The target is the nucleoside triphosphate/diphosphate phosphatase from Bacillus cereus.

Target sequence: MGFPKEGEKVQIHSYKHNGSIHRMWEETTILKGTQSLVIGANDRTVVTESDGRTWITREPAICYFHANYWFNVIGMLREEGVYYYCNLSSPFAYDSEALKYIDYDLDIKVYPDMTYTLLDEDEYEKHSQIMQYPPVIDTILKRNVAQLTQWIHQRKGPFAPDFVDMWYERYLMYRN

Starting minibinder sequence: QSKKELEEYKEALSSPFIVMSKILGVSDEIMEEVLEKLKSLPADSIEELIKGYRKMIAELLRRR

Modelled complex:
């Protein structure tokens, strides 16, 4: 099957381990698409939550998906600088409608000074019990938290100093 | 990475694979056939196992 192509507008769908919808982003423009790496951007897109409530994003965002990792990274452009939200997840799938992944609760928030906080450990423990995550999923997710923190410390991949700004400049070409 | 560790990771991927196949709207019959292929993948590294997982997701989509 294919992969998303530069210039395409796709949805992003986040699910929980029980298959229920967690969150959806209505429109993301693909800036780079390969079999393993997808970079997208959105600005003022509609987000639908699990309870059906909707809202509109307030900052431009650069989305980074890599098929070999159990996380995805969203770089958000704010006045103070770039913030990152990193979702611990299954590897993504793409079916021409949407980029789809299973959210595993844990998130890392990264501030413009590159300090970071691991979020939602209590929710992860609760969901692991309710949805009966296999124990090895915990092992994989913890390895990927370590990988993320290593990337953050090294300013690697989406955390490279100009990465978000560079891809945002490319995105502006598509918004005309 | 030992063979035992790689088999444990391969087995762990069955759960999200099954969930993703339901999300993608794949019939149980197709999912079960492709899941057996996933379980049979040779595994020399976690990276190769993840590449195999992606190929099996692509197989689900082709057969959907």

Nothing here is measured; structures and outcomes alike are computed predictions.

## Candidate 1: V19Y and I50Q

Binder V19, in helix 1, rests against target H17 and I102, while I50, in helix 3, meets target N68. The V19Y/I50Q variant is predicted to perform on par with the start, which stays the best design so far. The tyrosine trades I102 for target N18, and the glutamine adds a hydrogen bond to the target's A67 backbone.

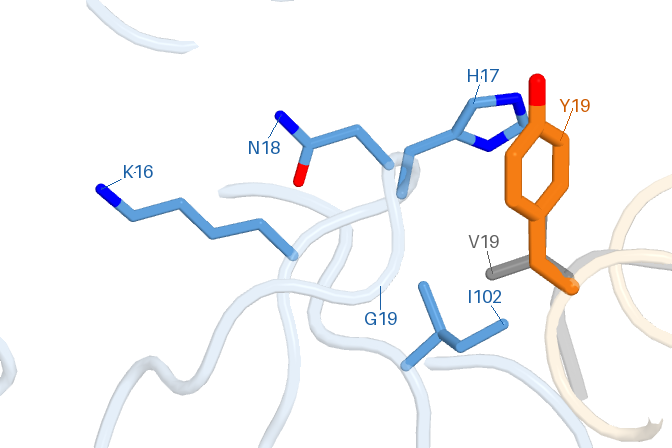
V19Y beside target H17, N18 and I102, with the old side chain gray, the new one orange and target residues blue. The close-ups each come from a single predicted structure, whose polar contacts are dashed; the discussion ignores those that don't recur across predictions.

## Candidate 2: E8G

Binder E8, in helix 1, only grazes target V136. E8G makes for a worse predicted binder and is dropped. Glycine has no steady contact, and packing shifts along the helix: binder P16 loses target W70, and binder M20 loses target A93. Glycine's flexibility probably loosens the helix that presents them.

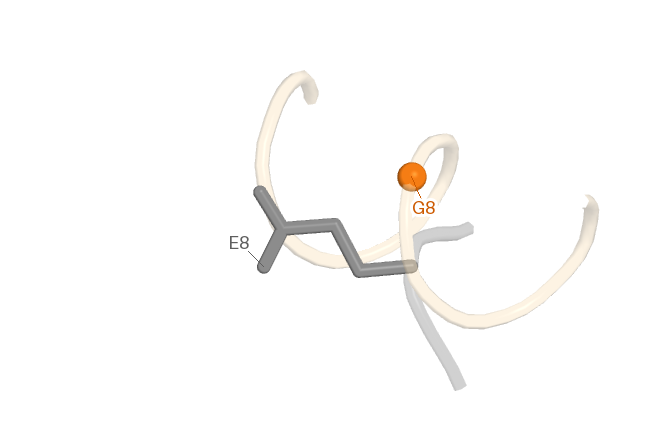
E8G, with no target residue near enough to draw.

## Candidate 3: V19Y

Here V19Y alone replaces the valine lying against target H17 and I102. The binder ends up binding worse in the prediction, so valine stays. Tyrosine again leaves I102 for target N18, perhaps because its ring is too bulky for the site. By comparison, I50Q seems to offset this cost in candidate 1.

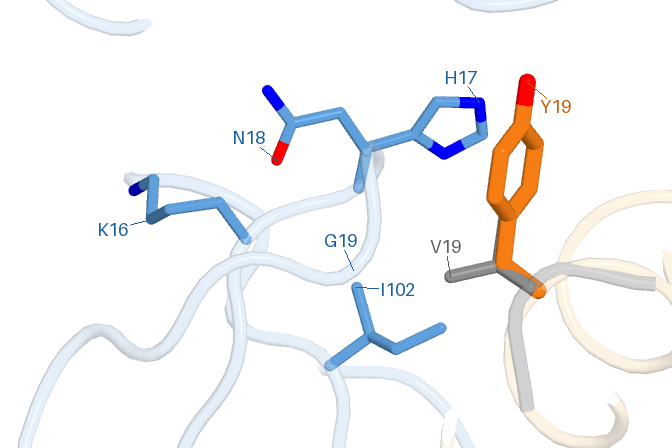
V19Y near target H17, N18 and I102.

## Candidate 4: V19M and L24S

V19M changes the same valine, and L24S shortens a helix 1 leucine that touches target D95. Binding is expected to stay level with the best design so far, and neither mutation is kept. Methionine reaches target N18 and G19 while retaining H17 and I102, plausibly because it bends where a ring cannot. The serine makes little contact.

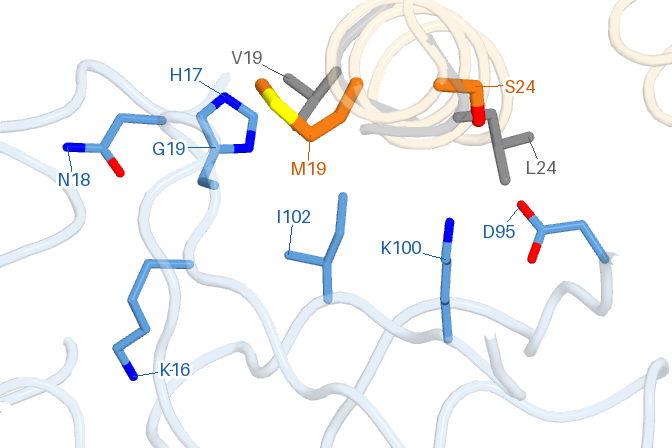
V19M and L24S with target H17, N18, G19, D95, K100 and I102.

## Candidate 5: V19Y and I46Y

V19Y now comes with I46Y, at a helix 3 isoleucine that brushes target R143. With both made, the binder is predicted to bind worse, and the pair is dropped. Binder Y46 gains no real contact, and Y19 again loses target I102, which likely explains the result.

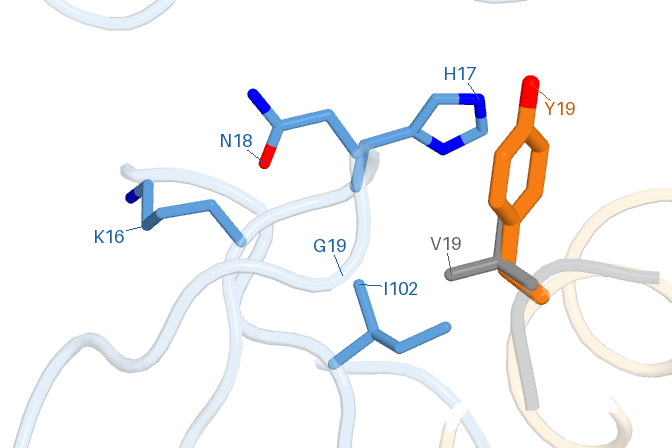
V19Y alongside target H17, N18 and I102.

## Candidate 6: M20D

Binder M20, in helix 1, nestles against target A93, K100 and Y101. M20D is predicted to be strongly affinity-reducing, so methionine stays. The binder adopts a different pose, with the aspartate just skimming target Q132. A short, charged side chain probably cannot replace methionine's packing and is costly to bury, even near a lysine.

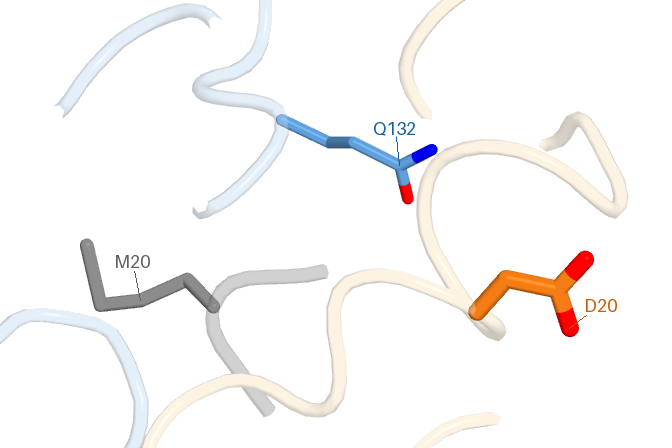
M20D near target Q132, with the old binder laid onto the new pose.

## Candidate 7: S15Q

Binder S15, in helix 1, touches target P134. The S15Q variant performs about like the best design so far in the prediction and is not kept. Glutamine meets the same proline, so its extra length apparently buys little.

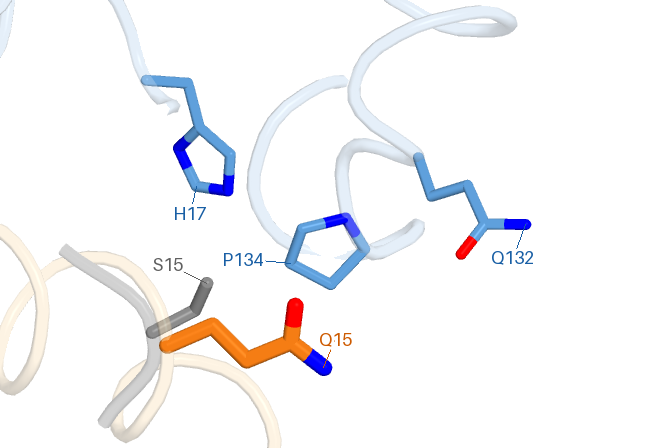
S15Q with target H17, Q132 and P134.

## Candidate 8: E8M and L24E

Binder E8 skims target V136, and binder L24 leans on target D95. Together, E8M and L24E make for essentially unchanged predicted binding, and neither is kept. Methionine gains packing against target I140 and R143. Glutamate forms a salt bridge with target K100 but sits near the like-charged D95, which loses its bridge to binder R64. Gains and losses may cancel.

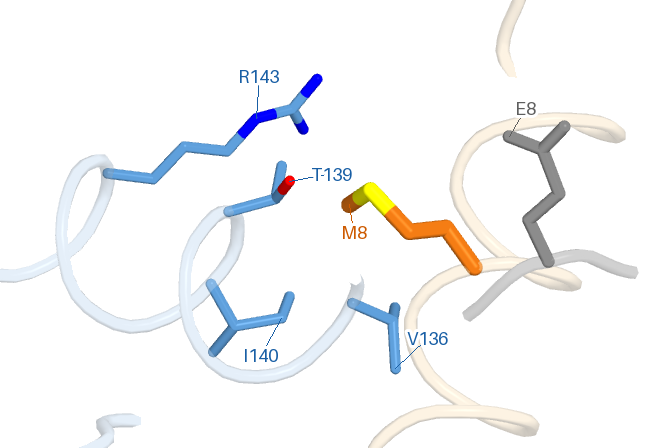
E8M with target V136, T139, I140 and R143.

## Candidate 9: L13F and V19S

L13F enlarges a helix 1 leucine lying on target W70, and V19S shrinks the valine against target H17 and I102. The modelled binder ends up binding about as well as before, so both are set aside. Phenylalanine adds target I140, while serine gives up its packing but hydrogen-bonds to the H17 backbone. Either gain might cover the loss of I102.

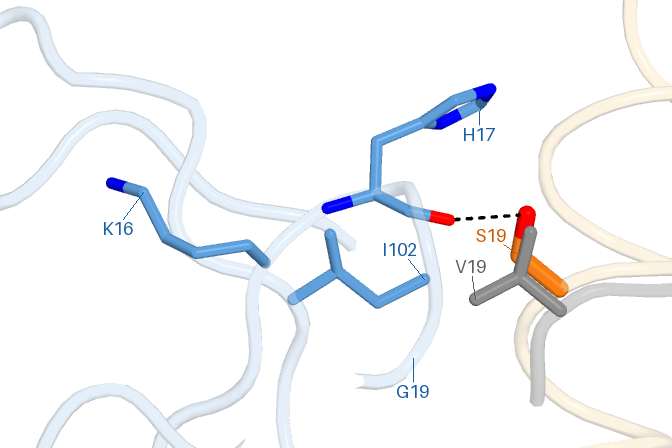
V19S near target H17, G19 and I102.

## Candidate 10: P16R and I23V

In helix 1, binder P16 sits against target W70 and I137, and binder I23 against target Y15 and G19. With P16R and I23V, binding is expected to fall sharply, and both are dropped. The binder cannot be placed reliably, leaving no contacts to read. A long, charged arginine on a hydrophobic patch is the likelier cause, though neither mutation is tested alone.

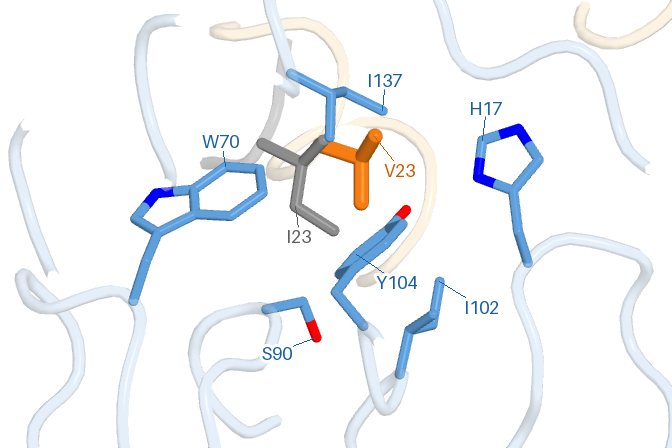
I23V, with the old binder laid onto the new pose and target H17, W70, I102 and I137 drawn.

## Candidate 11: R54I

Binder R54, in helix 3, hydrogen-bonds to the target's Q35 backbone and touches its A67. If R54I is made, the binder is predicted to bind better, and this becomes the best design so far. Isoleucine lies against target Q35 and S36, and binder Y9 gains a hydrogen bond to the target's N68 backbone. A compact, uncharged residue may settle more easily against these loops in this setting.

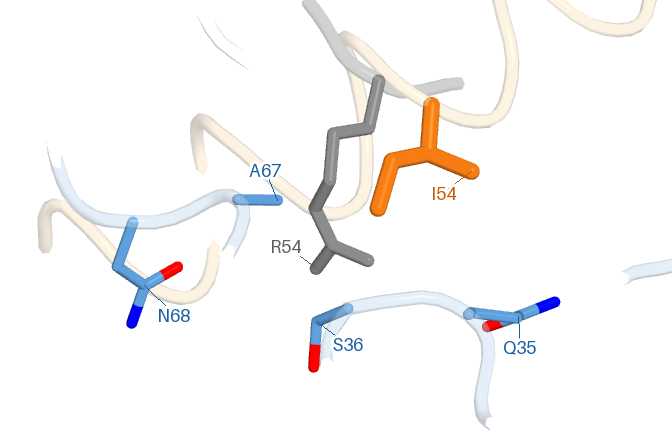
R54I with target Q35, S36, A67 and N68.

## Candidate 12: S15V and I50G

In the R54I design, binder S15 touches target P134 and I137, and binder I50 touches target A67 and N68. Together, S15V and I50G are predicted to enhance affinity, and both carry forward. Valine keeps serine's partners and probably suits their nonpolar surfaces better. Glycine nearly loses contact, but binder Y53 and I54 gain target P91 and A67, respectively, suggesting that helix 3 resettles. Either mutation could be responsible.

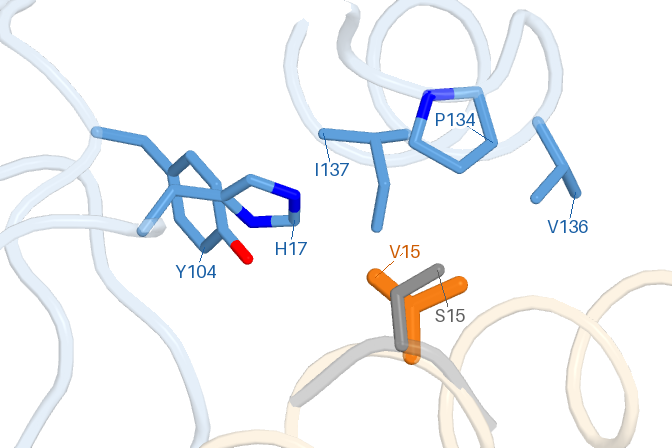
S15V with target H17, P134, V136 and I137.

## Candidate 13: K51A and I54Q

In helix 3, binder K51 hardly reaches target S36, and binder I54 rests on target A67. The K51A/I54Q variant is predicted to perform slightly better and becomes the best design so far. The alanine's backbone hydrogen-bonds to target Q35. Glutamine fits among target Q35, A67 and F92, hydrogen-bonding to the F92 backbone. Both new bonds may contribute.

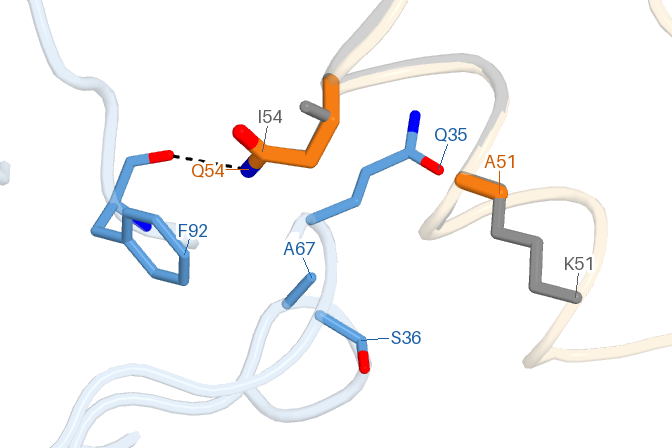
I54Q and K51A with target Q35, S36, A67 and F92.

## Candidate 14: P16A

Binder P16 now contacts target W70 and S90. P16A makes for much the same predicted binding, so proline stays. Alanine keeps W70 and loses S90, suggesting that a small nonpolar residue matters more here than the proline ring itself.

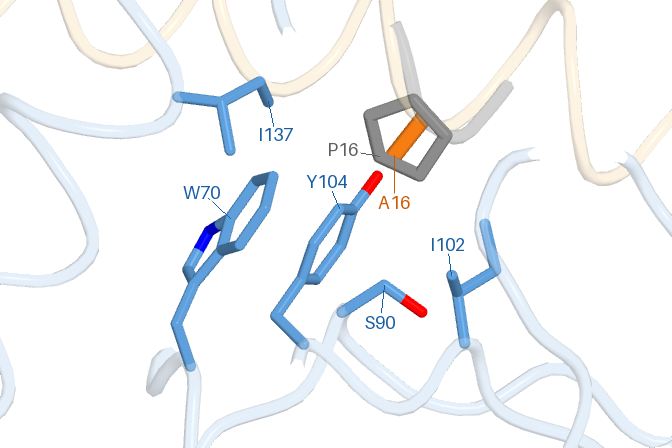
P16A near target W70, S90 and I137.

## Candidate 15: G50L and Q54R

G50L adds bulk where glycine skims target A67 and N68, and Q54R replaces the glutamine bonded to target F92. The binder ends up with about the same predicted affinity, and neither is kept. Leucine touches N68, and arginine hydrogen-bonds to it, possibly making up for the lost F92 bond. Arginine's cost at this position thus seems to depend on its neighbors.

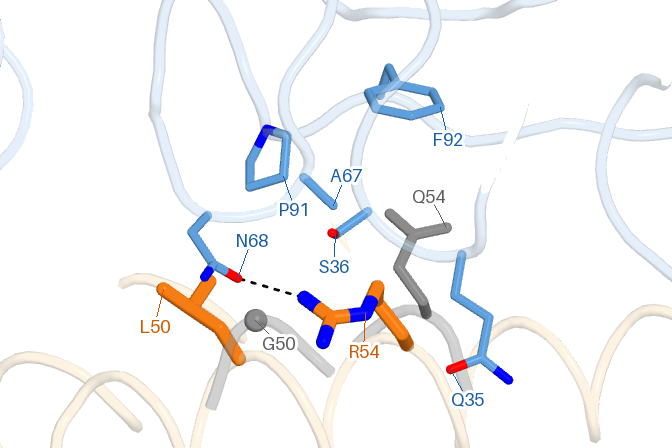
Q54R and G50L with target Q35, A67, N68 and F92.

## Candidate 16: E8D

Binder E8 now forms a salt bridge with target R143. With E8D, binding is expected to stay level, and glutamate remains. Aspartate preserves the bridge, so either acid apparently has enough reach.

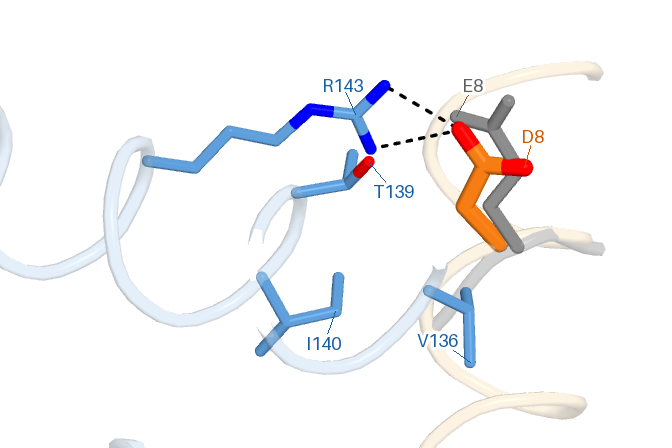
E8D with target V136, T139, I140 and R143.

## Candidate 17: L24E and Q54M

Binder L24 touches target D95, and binder Q54 sits among target Q35, A67 and F92. If L24E and Q54M are made, predicted binding is slightly worse, so both are dropped. Glutamate again pairs with target K100 while crowding D95's negative charge. Methionine retains A67 and F92 but cannot make the backbone hydrogen bond. Either could account for the dip.

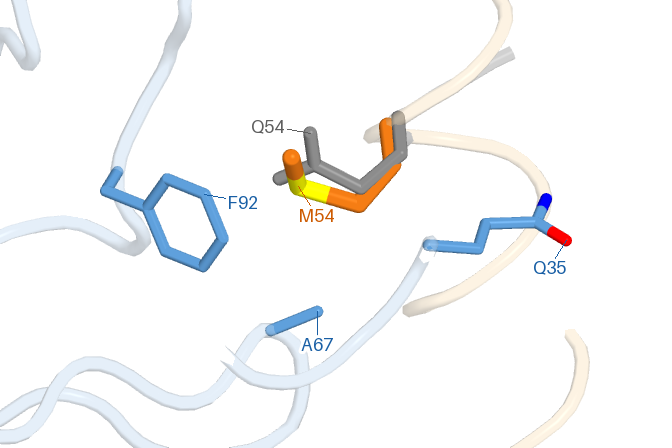
Q54M with target Q35, A67 and F92.

## Candidate 18: Q54H

Q54H alone replaces that glutamine among target Q35, A67 and F92. It is predicted to reduce affinity slightly and is not kept. Histidine still touches Q35 and F92 but loses A67 and the backbone hydrogen bond, probably because its rigid ring cannot match the amide's geometry.

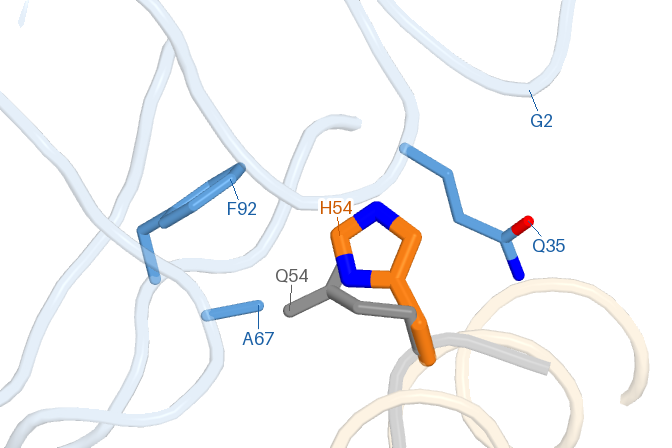
Q54H with target G2, Q35, A67 and F92.

## Candidate 19: E8Y and V15N

Binder E8 pairs with target R143, and binder V15 covers target P134 and I137. With E8Y and V15N, binding is expected to decrease, and neither is kept. Tyrosine forfeits the salt bridge for only glancing contacts, while asparagine sets a polar amide against valine's nonpolar partners. Both plausibly cost something.

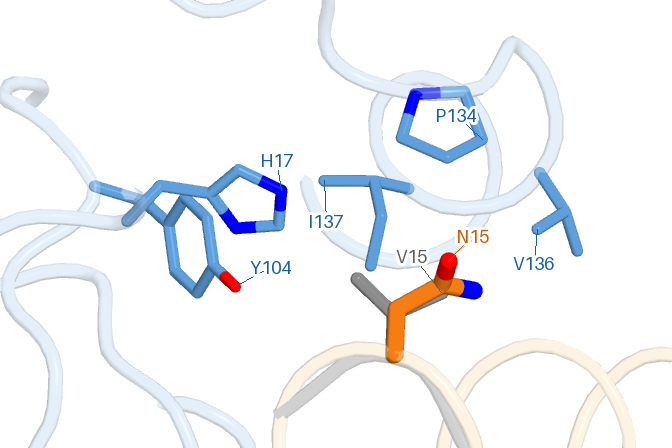
V15N with target H17, P134, V136 and I137.

## What the predictions favor

The overall best is candidate 13, which carries S15V, I50G, K51A and R54Q. It is predicted to bind far better than the start, with a confidently modelled interface.

Final sequence: QSKKELEEYKEALSVPFIVMSKILGVSDEIMEEVLEKLKSLPADSIEELGAGYQKMIAELLRRR

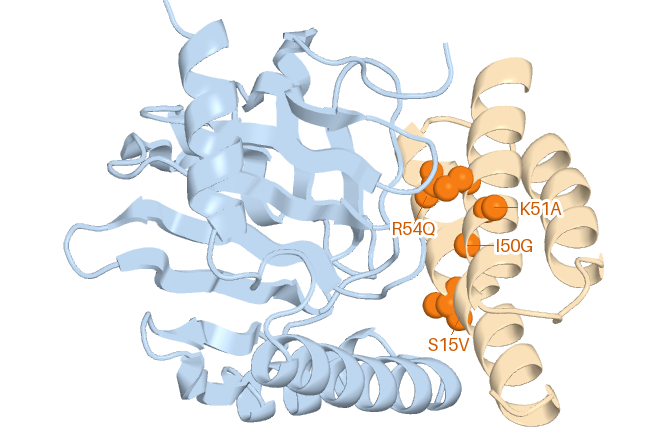
The final complex, with the target pale blue, the binder pale orange and side chains that differ from the start as orange spheres.

The predictions favor a largely nonpolar face on helix 1. Binder Y9, A12, L13 and a small residue at 16 surround target W70, and valine at 15 covers target P134 and I137. Further along, valine at 19 suits target H17 and I102, and methionine at 20 suits target A93, K100 and Y101. At the edge, an acid at 8 pairs with target R143.

On helix 3, they favor an uncharged residue at 54, narrowly preferring a glutamine that bonds to the target's F92 backbone. Small residues at 50 and 51 accompany the gains, though neither is tested alone.

They disfavor glycine at 8, tyrosine at 19 and especially aspartate at 20. On paired evidence only, they also warn against E8Y with V15N and, much more strongly, P16R with I23V.